Side chain replacements in a minibinder against a DUF1801 protein

The target is a DUF1801 domain-containing protein from Burkholderiales.

Target sequence: MTENKTQATAADAAAYLNSIADAARRTDCLALADLMHHATGQPAVMWGSAIVGFGLHRYPLAGGKTGEICAVGFASRAADIVLYGLSASDKTESLMASLGKHKLGKGCIYLKRLTDVDLSVLEQLVVQAFTSKSIKGQWPQATD

Starting binder sequence: QTLEELYRKIPPKEYIIISMIVRKIAEKLGLPTNFERIEKLFLKLYPNPKFRKFIEKLKKIFLQ

No experiment stands behind the structures or binding outcomes described here; all are computed predictions.

The first mutant carries Ile16Ala in binder helix 2, where isoleucine rests against target Ala31, Leu35 and Leu119. Our model suggests that this replacement greatly hinders recognition of the target. No reliable bound arrangement emerges, probably because alanine is too small to cover this hydrophobic patch. The starting design remains the running best.

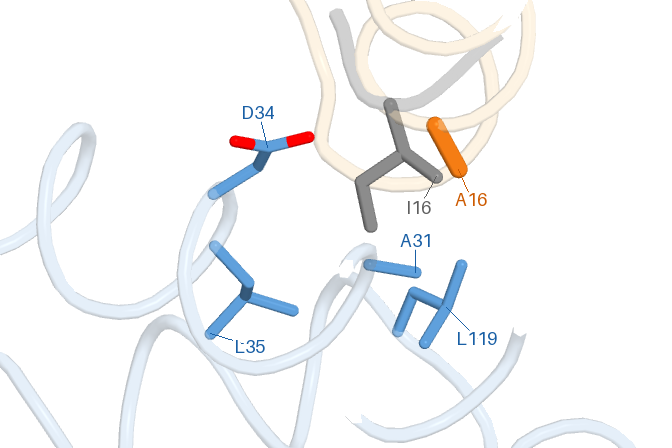
Ile16Ala is overlaid on the earlier pose, with the old side chain gray, the new one orange, and target Ala31, Leu35 and Leu119 blue. Throughout, dashed lines are the polar contacts of just the one model drawn; the text follows the consensus of the predictions, so the two can differ.

Next comes Pro12Asn, early in helix 2, where proline touches target Ser120 and Glu123. If it is applied to the binder, binding is predicted to go down sharply. The binder's placement becomes uncertain. Proline's rigid ring may both shape the start of the helix and provide a compact contact surface.

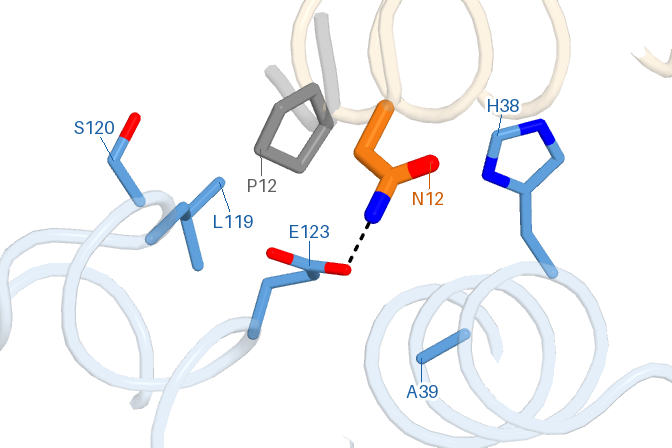
Pro12Asn is shown with target Leu119, Ser120 and Glu123.

Another mutant combines Arg8Trp, Ile16Trp and Glu39Gln. In helix 1, Arg8 grazes target His38; Ile16 covers the hydrophobic patch; and Glu39, in helix 3, hydrogen bonds to target His37. The predicted effect on binding, judged against the running best, is a large reduction. No dependable complex results. Tryptophan may crowd the patch, though its share is not isolated.

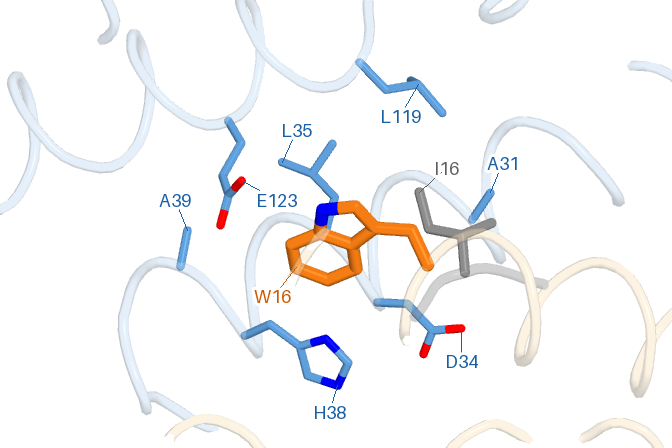
Ile16Trp is shown with target Ala31, Leu35 and Leu119.

Pro12Tyr, Arg23Val and Glu39Gln come together. Besides the proline and glutamate already described, they change a helix 2 arginine that lies against target Leu30 and forms a salt bridge with target Asp34. Our model suggests that they severely hinder recognition. The new contacts are unresolved, and losing the charge pair is one plausible contributor.

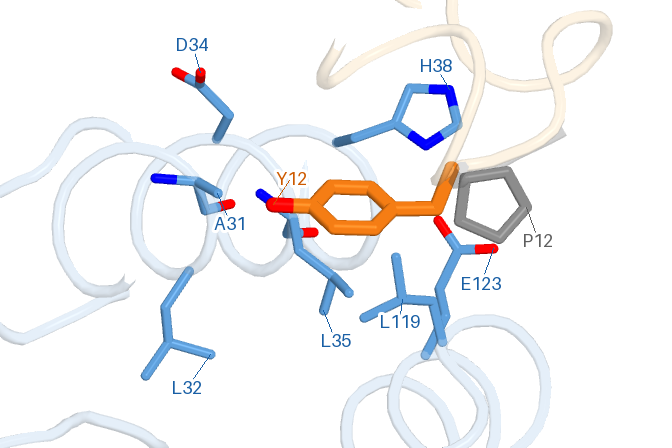
Pro12Tyr is overlaid on the earlier pose with target Leu35, Leu119 and Glu123.

Arg23Tyr alone changes that partner of target Leu30 and Asp34. With it, binding is expected to go down steeply. The model cannot place the binder with confidence. Tyrosine retains bulk but no positive charge, which suggests that pairing with the aspartate matters.

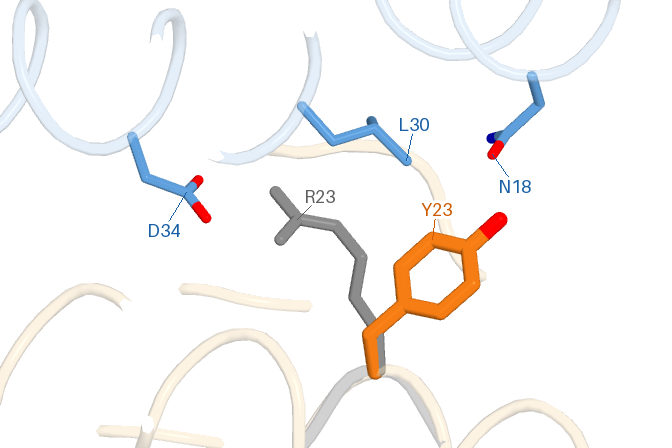
Arg23Tyr is overlaid on the earlier pose with target Asn18, Leu30 and Asp34.

Asn34Gln lengthens a binder loop residue that only brushes target Asp12 and Ala14. Its computed effect on binding is an improvement, and this mutant becomes the running best. Glutamine hydrogen bonds to target Asp12, plausibly because the extra methylene extends its reach. Elsewhere, binder Tyr7 settles against target His38, binder Arg8 bonds to that histidine's backbone, and binder Tyr15 trades target Asp34 for Leu35. Binder Pro12 and Lys13 lose contact with target Ser120 and Leu119, respectively, so the benefit may involve a wider adjustment.

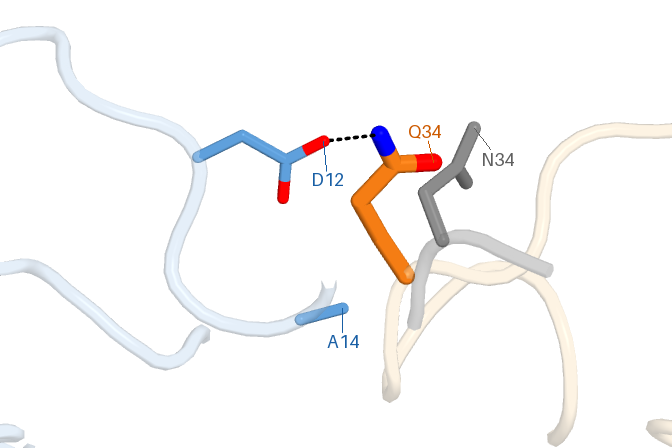
Asn34Gln is shown with target Asp12 and Ala14.

On this background, Phe35Glu replaces a helix 3 ring touching target Ala14, Leu17, Leu30, Ala33, Asp34, His37 and Ala44. Our model suggests that it strongly hinders recognition. No convincing pose remains. A carboxylate is probably unwelcome among nonpolar groups and beside the negative target Asp34.

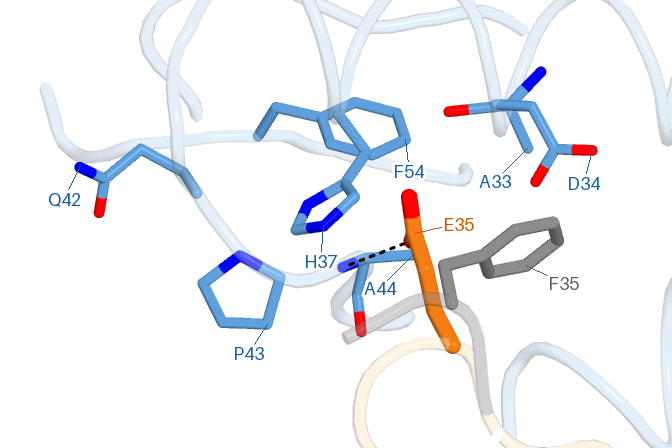
Phe35Glu is shown with target Ala33, Asp34, His37 and Ala44.

The next mutant carries Tyr15Ile, Met20Ile and Phe35Ser. In binder helix 2, Tyr15 contacts target Leu35 and His38 and hydrogen bonds to target Glu123, while Met20 has no lasting partner. Binder Phe35 covers the surface just described. If these replacements are applied, predicted binding goes down greatly. The pose is undetermined; losing the tyrosine may contribute, but the three effects cannot be separated here.

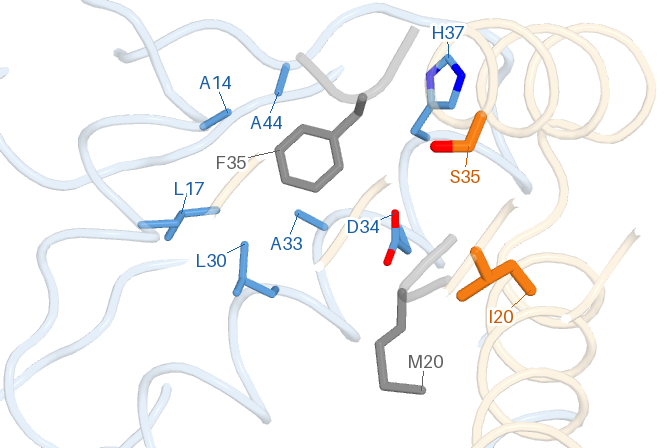
Phe35Ser and Met20Ile are overlaid on the earlier pose with target Leu30, Asp34 and His37.

Arg8His, Pro12Gln and Gln34Asn change residues that meet, respectively, the target's His38 backbone, its Leu119 and Glu123, and its Asp12. Their modelled effect on binding is a large reduction. No trustworthy complex emerges. Histidine's shorter reach or the loss of proline's rigidity could be involved.

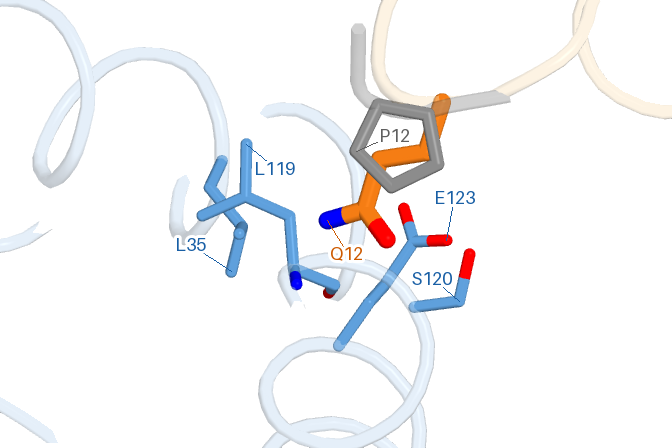
Pro12Gln is overlaid on the earlier pose with target Leu119, Ser120 and Glu123.

Glu36Tyr changes a helix 3 residue that skims target His37, Pro43 and Ala44. Our model suggests that it greatly hinders recognition. The binder has no well-defined position, and such light original contacts do not explain why.

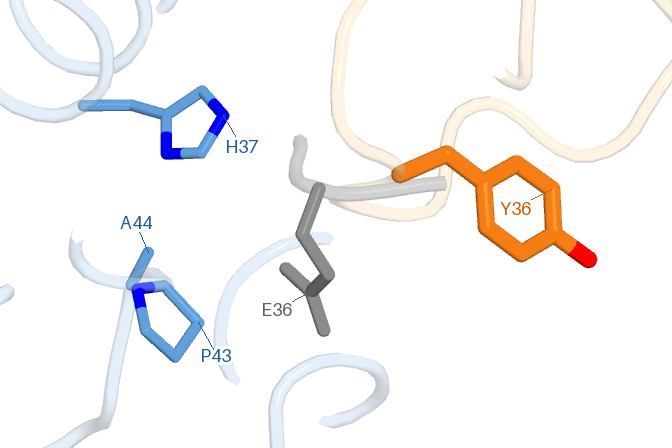
Glu36Tyr is shown with target His37, Pro43 and Ala44.

Glu36Tyr is then combined with Glu4Ala in helix 1 and Met20Lys, both at positions without persistent target contact. With all three, binding is predicted to go down sharply. The binder docks differently: its Ala4 makes a backbone hydrogen bond with target Ala39, its Lys20 forms a salt bridge with target Asp118 and a backbone hydrogen bond to target Ser120, and its Tyr36 meets target Leu35 and His38. Attractive individual contacts need not add up to a better design.

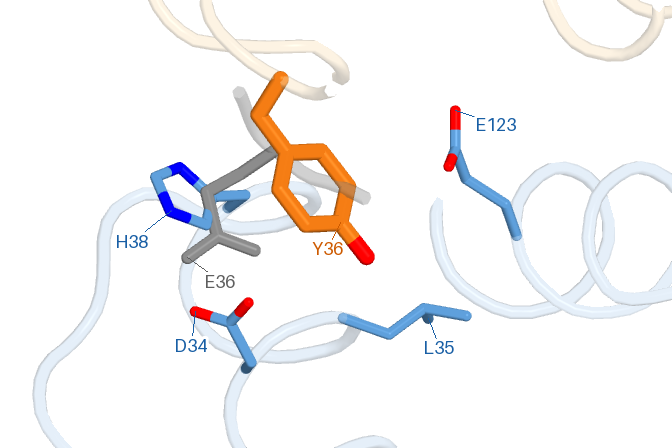
Glu36Tyr is shown with target Leu35 and His38, with the old binder overlaid on the new pose.

Another mutant combines Gln34Asn, Phe35Ser and Lys40Glu. The glutamine bonds to target Asp12, the phenylalanine covers the surface around target Leu30 and Ala33, and the helix 3 lysine has no regular partner. The predicted effect on binding is an improvement, making this the running best, with all three replacements carried forward. Binder Ser35 hydrogen bonds to target Asp34 and touches target His37, and binder Ser19 gains contact with that aspartate. The binder's restored Asn34 only grazes target Ala14, and its Glu40 remains unpartnered. A small hydroxyl donor may suit the aspartate, though serine cannot be credited alone.

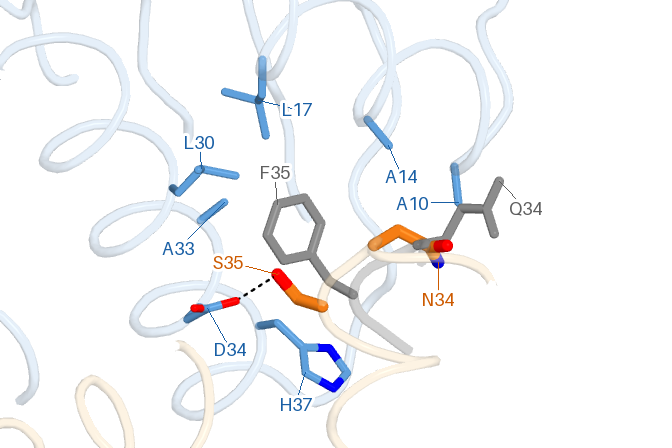
Phe35Ser and Gln34Asn are shown with target Ala14, Asp34 and His37.

Tyr7Leu, Arg23Tyr and Glu39Ser follow. The helix 1 tyrosine rests on target His38 and makes a backbone hydrogen bond to it, the arginine pairs with target Asp34, and the glutamate bonds to target His37. Our model suggests that this set severely hinders recognition. No pose is dependable. The missing charge pair is a likely contributor, as with Arg23Tyr alone.

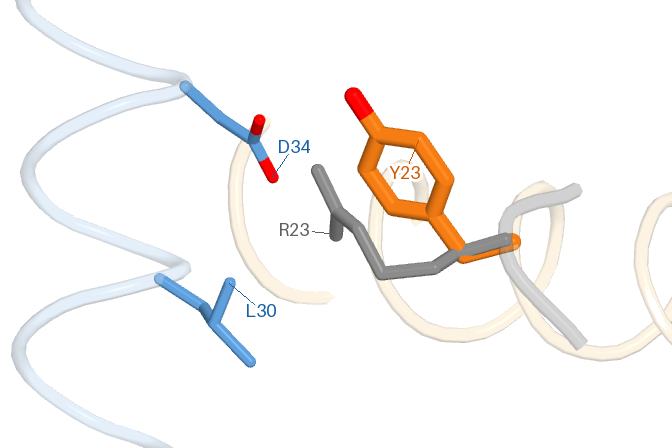
Arg23Tyr is overlaid on the earlier pose with target Leu30 and Asp34.

Pro12His, Glu36Val and Glu39Leu replace the proline beside target Leu119 and Glu123 and the glutamates touching target Pro43 and His37. If they are applied, binding is expected to go down steeply. The new contacts are uncertain. Leucine cannot reproduce glutamate's hydrogen bond, but either of the other replacements could also be responsible.

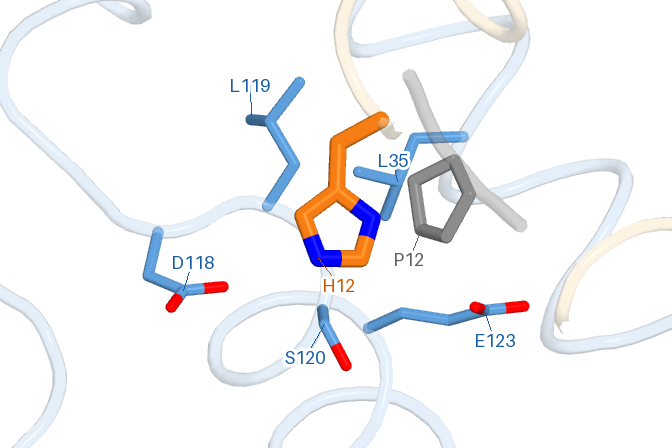
Pro12His is shown with target Leu35, Leu119 and Glu123.

Pro12Leu, Tyr15Arg and Ser19His all fall in helix 2. The proline touches target Leu119 and Glu123, the tyrosine target Leu35, His38 and Glu123, and the serine target Asp34. The computed effect on binding is a large reduction. Binder Leu12 meets target Leu35, Leu119 and Glu123, while binder Arg15 and His19 hydrogen bond to target His38 and Asp34, respectively. Binder Glu36 gains contact with target His37, but binder Tyr7 loses its backbone bond to target His38. The gains perhaps cannot offset that loss and the missing tyrosine ring at position 15.

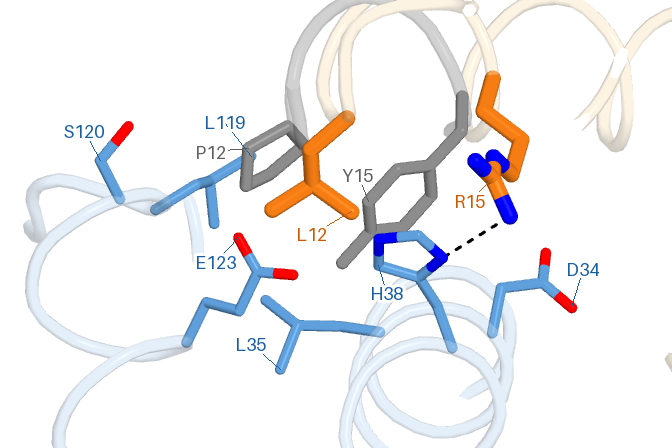
Pro12Leu and Tyr15Arg are shown with target Leu35, His38, Leu119 and Glu123.

Tyr15Ile alone removes the ring that touches target Leu35 and His38 and bonds to target Glu123. Our model suggests that it strongly hinders recognition. No reliable pose is found. Hydrophobicity alone appears insufficient, since isoleucine offers neither a flat aromatic face nor a hydroxyl.

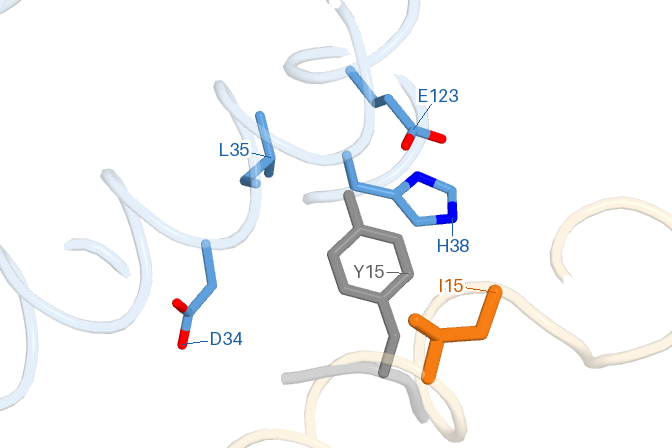
Tyr15Ile is overlaid on the earlier pose with target Leu35, His38 and Glu123.

Tyr7Gln, Tyr15Phe and Ile16Val change both tyrosines beside target His38 and the isoleucine now resting on target Ala31. With them, predicted binding goes down greatly. The binder adopts another pose, with its Gln7 bonding to the backbone of target Ala44, its Phe15 on target Pro43 and Val45, and its Val16 on target Val45, Gly55 and Leu56. Together, the replacements may weaken the original fit enough to displace it.

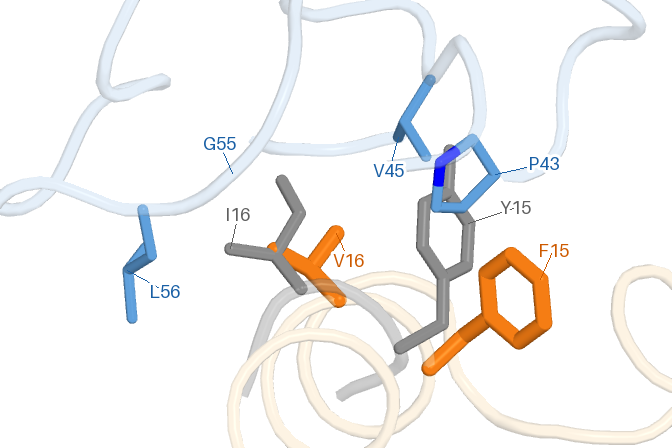
Tyr15Phe and Ile16Val are shown with target Pro43, Val45, Gly55 and Leu56, with the old binder overlaid on the new pose.

Glu36Leu replaces the glutamate lying against target Pro43. Its predicted effect on binding, judged against the running best, is a large reduction. The bound arrangement is unclear. Since tyrosine also fares poorly here, the charge or polarity may matter, although the contacts do not show how.

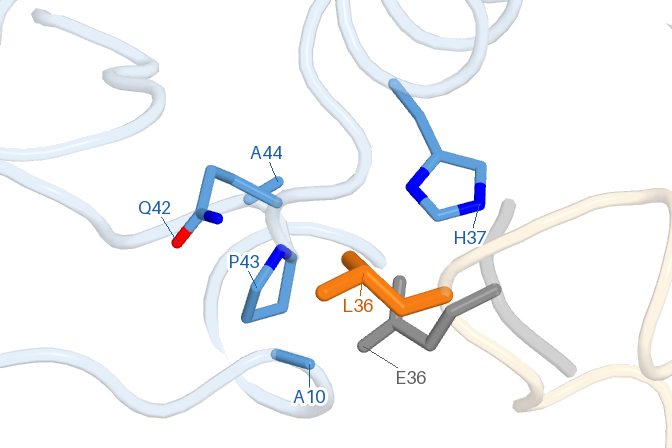
Glu36Leu is overlaid on the earlier pose with target His37, Pro43 and Ala44.

Ile10Val, Tyr15Leu and Arg23Glu change a loop residue brushing target His38, the tyrosine bonded to target Glu123, and the arginine paired with target Asp34. Our model suggests that they greatly hinder recognition. The binder cannot be placed reliably. Repulsion between glutamate and aspartate, and loss of the aromatic ring, are both plausible causes.

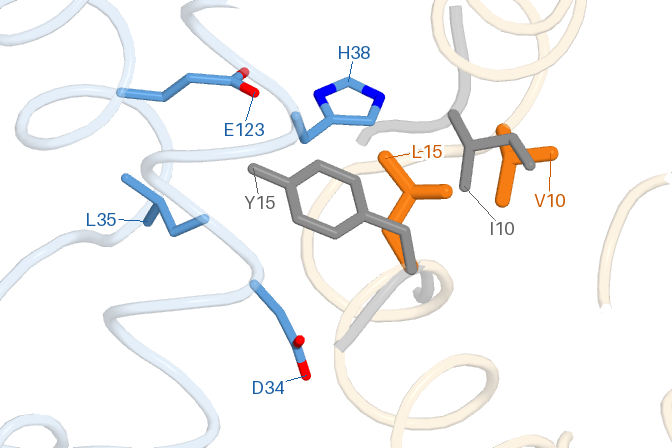
Tyr15Leu and Ile10Val are overlaid on the earlier pose with target Leu35, His38 and Glu123.

The best design overall is the mutant made by Gln34Asn, Phe35Ser and Lys40Glu. Because position 34 returns to asparagine, it differs from the start only by Phe35Ser and Lys40Glu. It is predicted to bind far better than the start, and its interface is modelled with confidence.

Final binder sequence: QTLEELYRKIPPKEYIIISMIVRKIAEKLGLPTNSERIEELFLKLYPNPKFRKFIEKLKKIFLQ

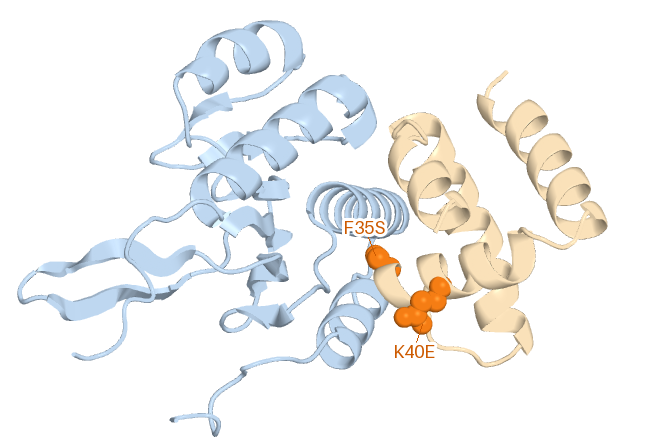
The whole final complex has the target pale blue and the binder pale orange, with Phe35Ser and Lys40Glu as orange spheres.

The predictions favor a binder that engages target Asp34, His37 and His38 while covering the neighboring hydrophobic patch. In binder helix 2, they favor a rigid proline at 12 against target Leu119 and Glu123, a tyrosine at 15 for packing and a hydrogen bond to target Glu123, an isoleucine-sized hydrophobe at 16 on target Ala31, and a positive arginine at 23 for target Asp34. Single replacements support each of these, as well as glutamate at 36 beside target Pro43.

With evidence only from combined replacements, the predictions also favor keeping binder Tyr7 and Arg8 at target His38, binder Ser19 at target Asp34, and binder Glu39 at target His37. They prefer a small hydrogen bond donor at 35, accompanied by glutamate at 40. They disfavor negative charge facing target Asp34, aliphatic residues at binder position 15, shrinking position 16 to alanine, and bulky uncharged residues at 36.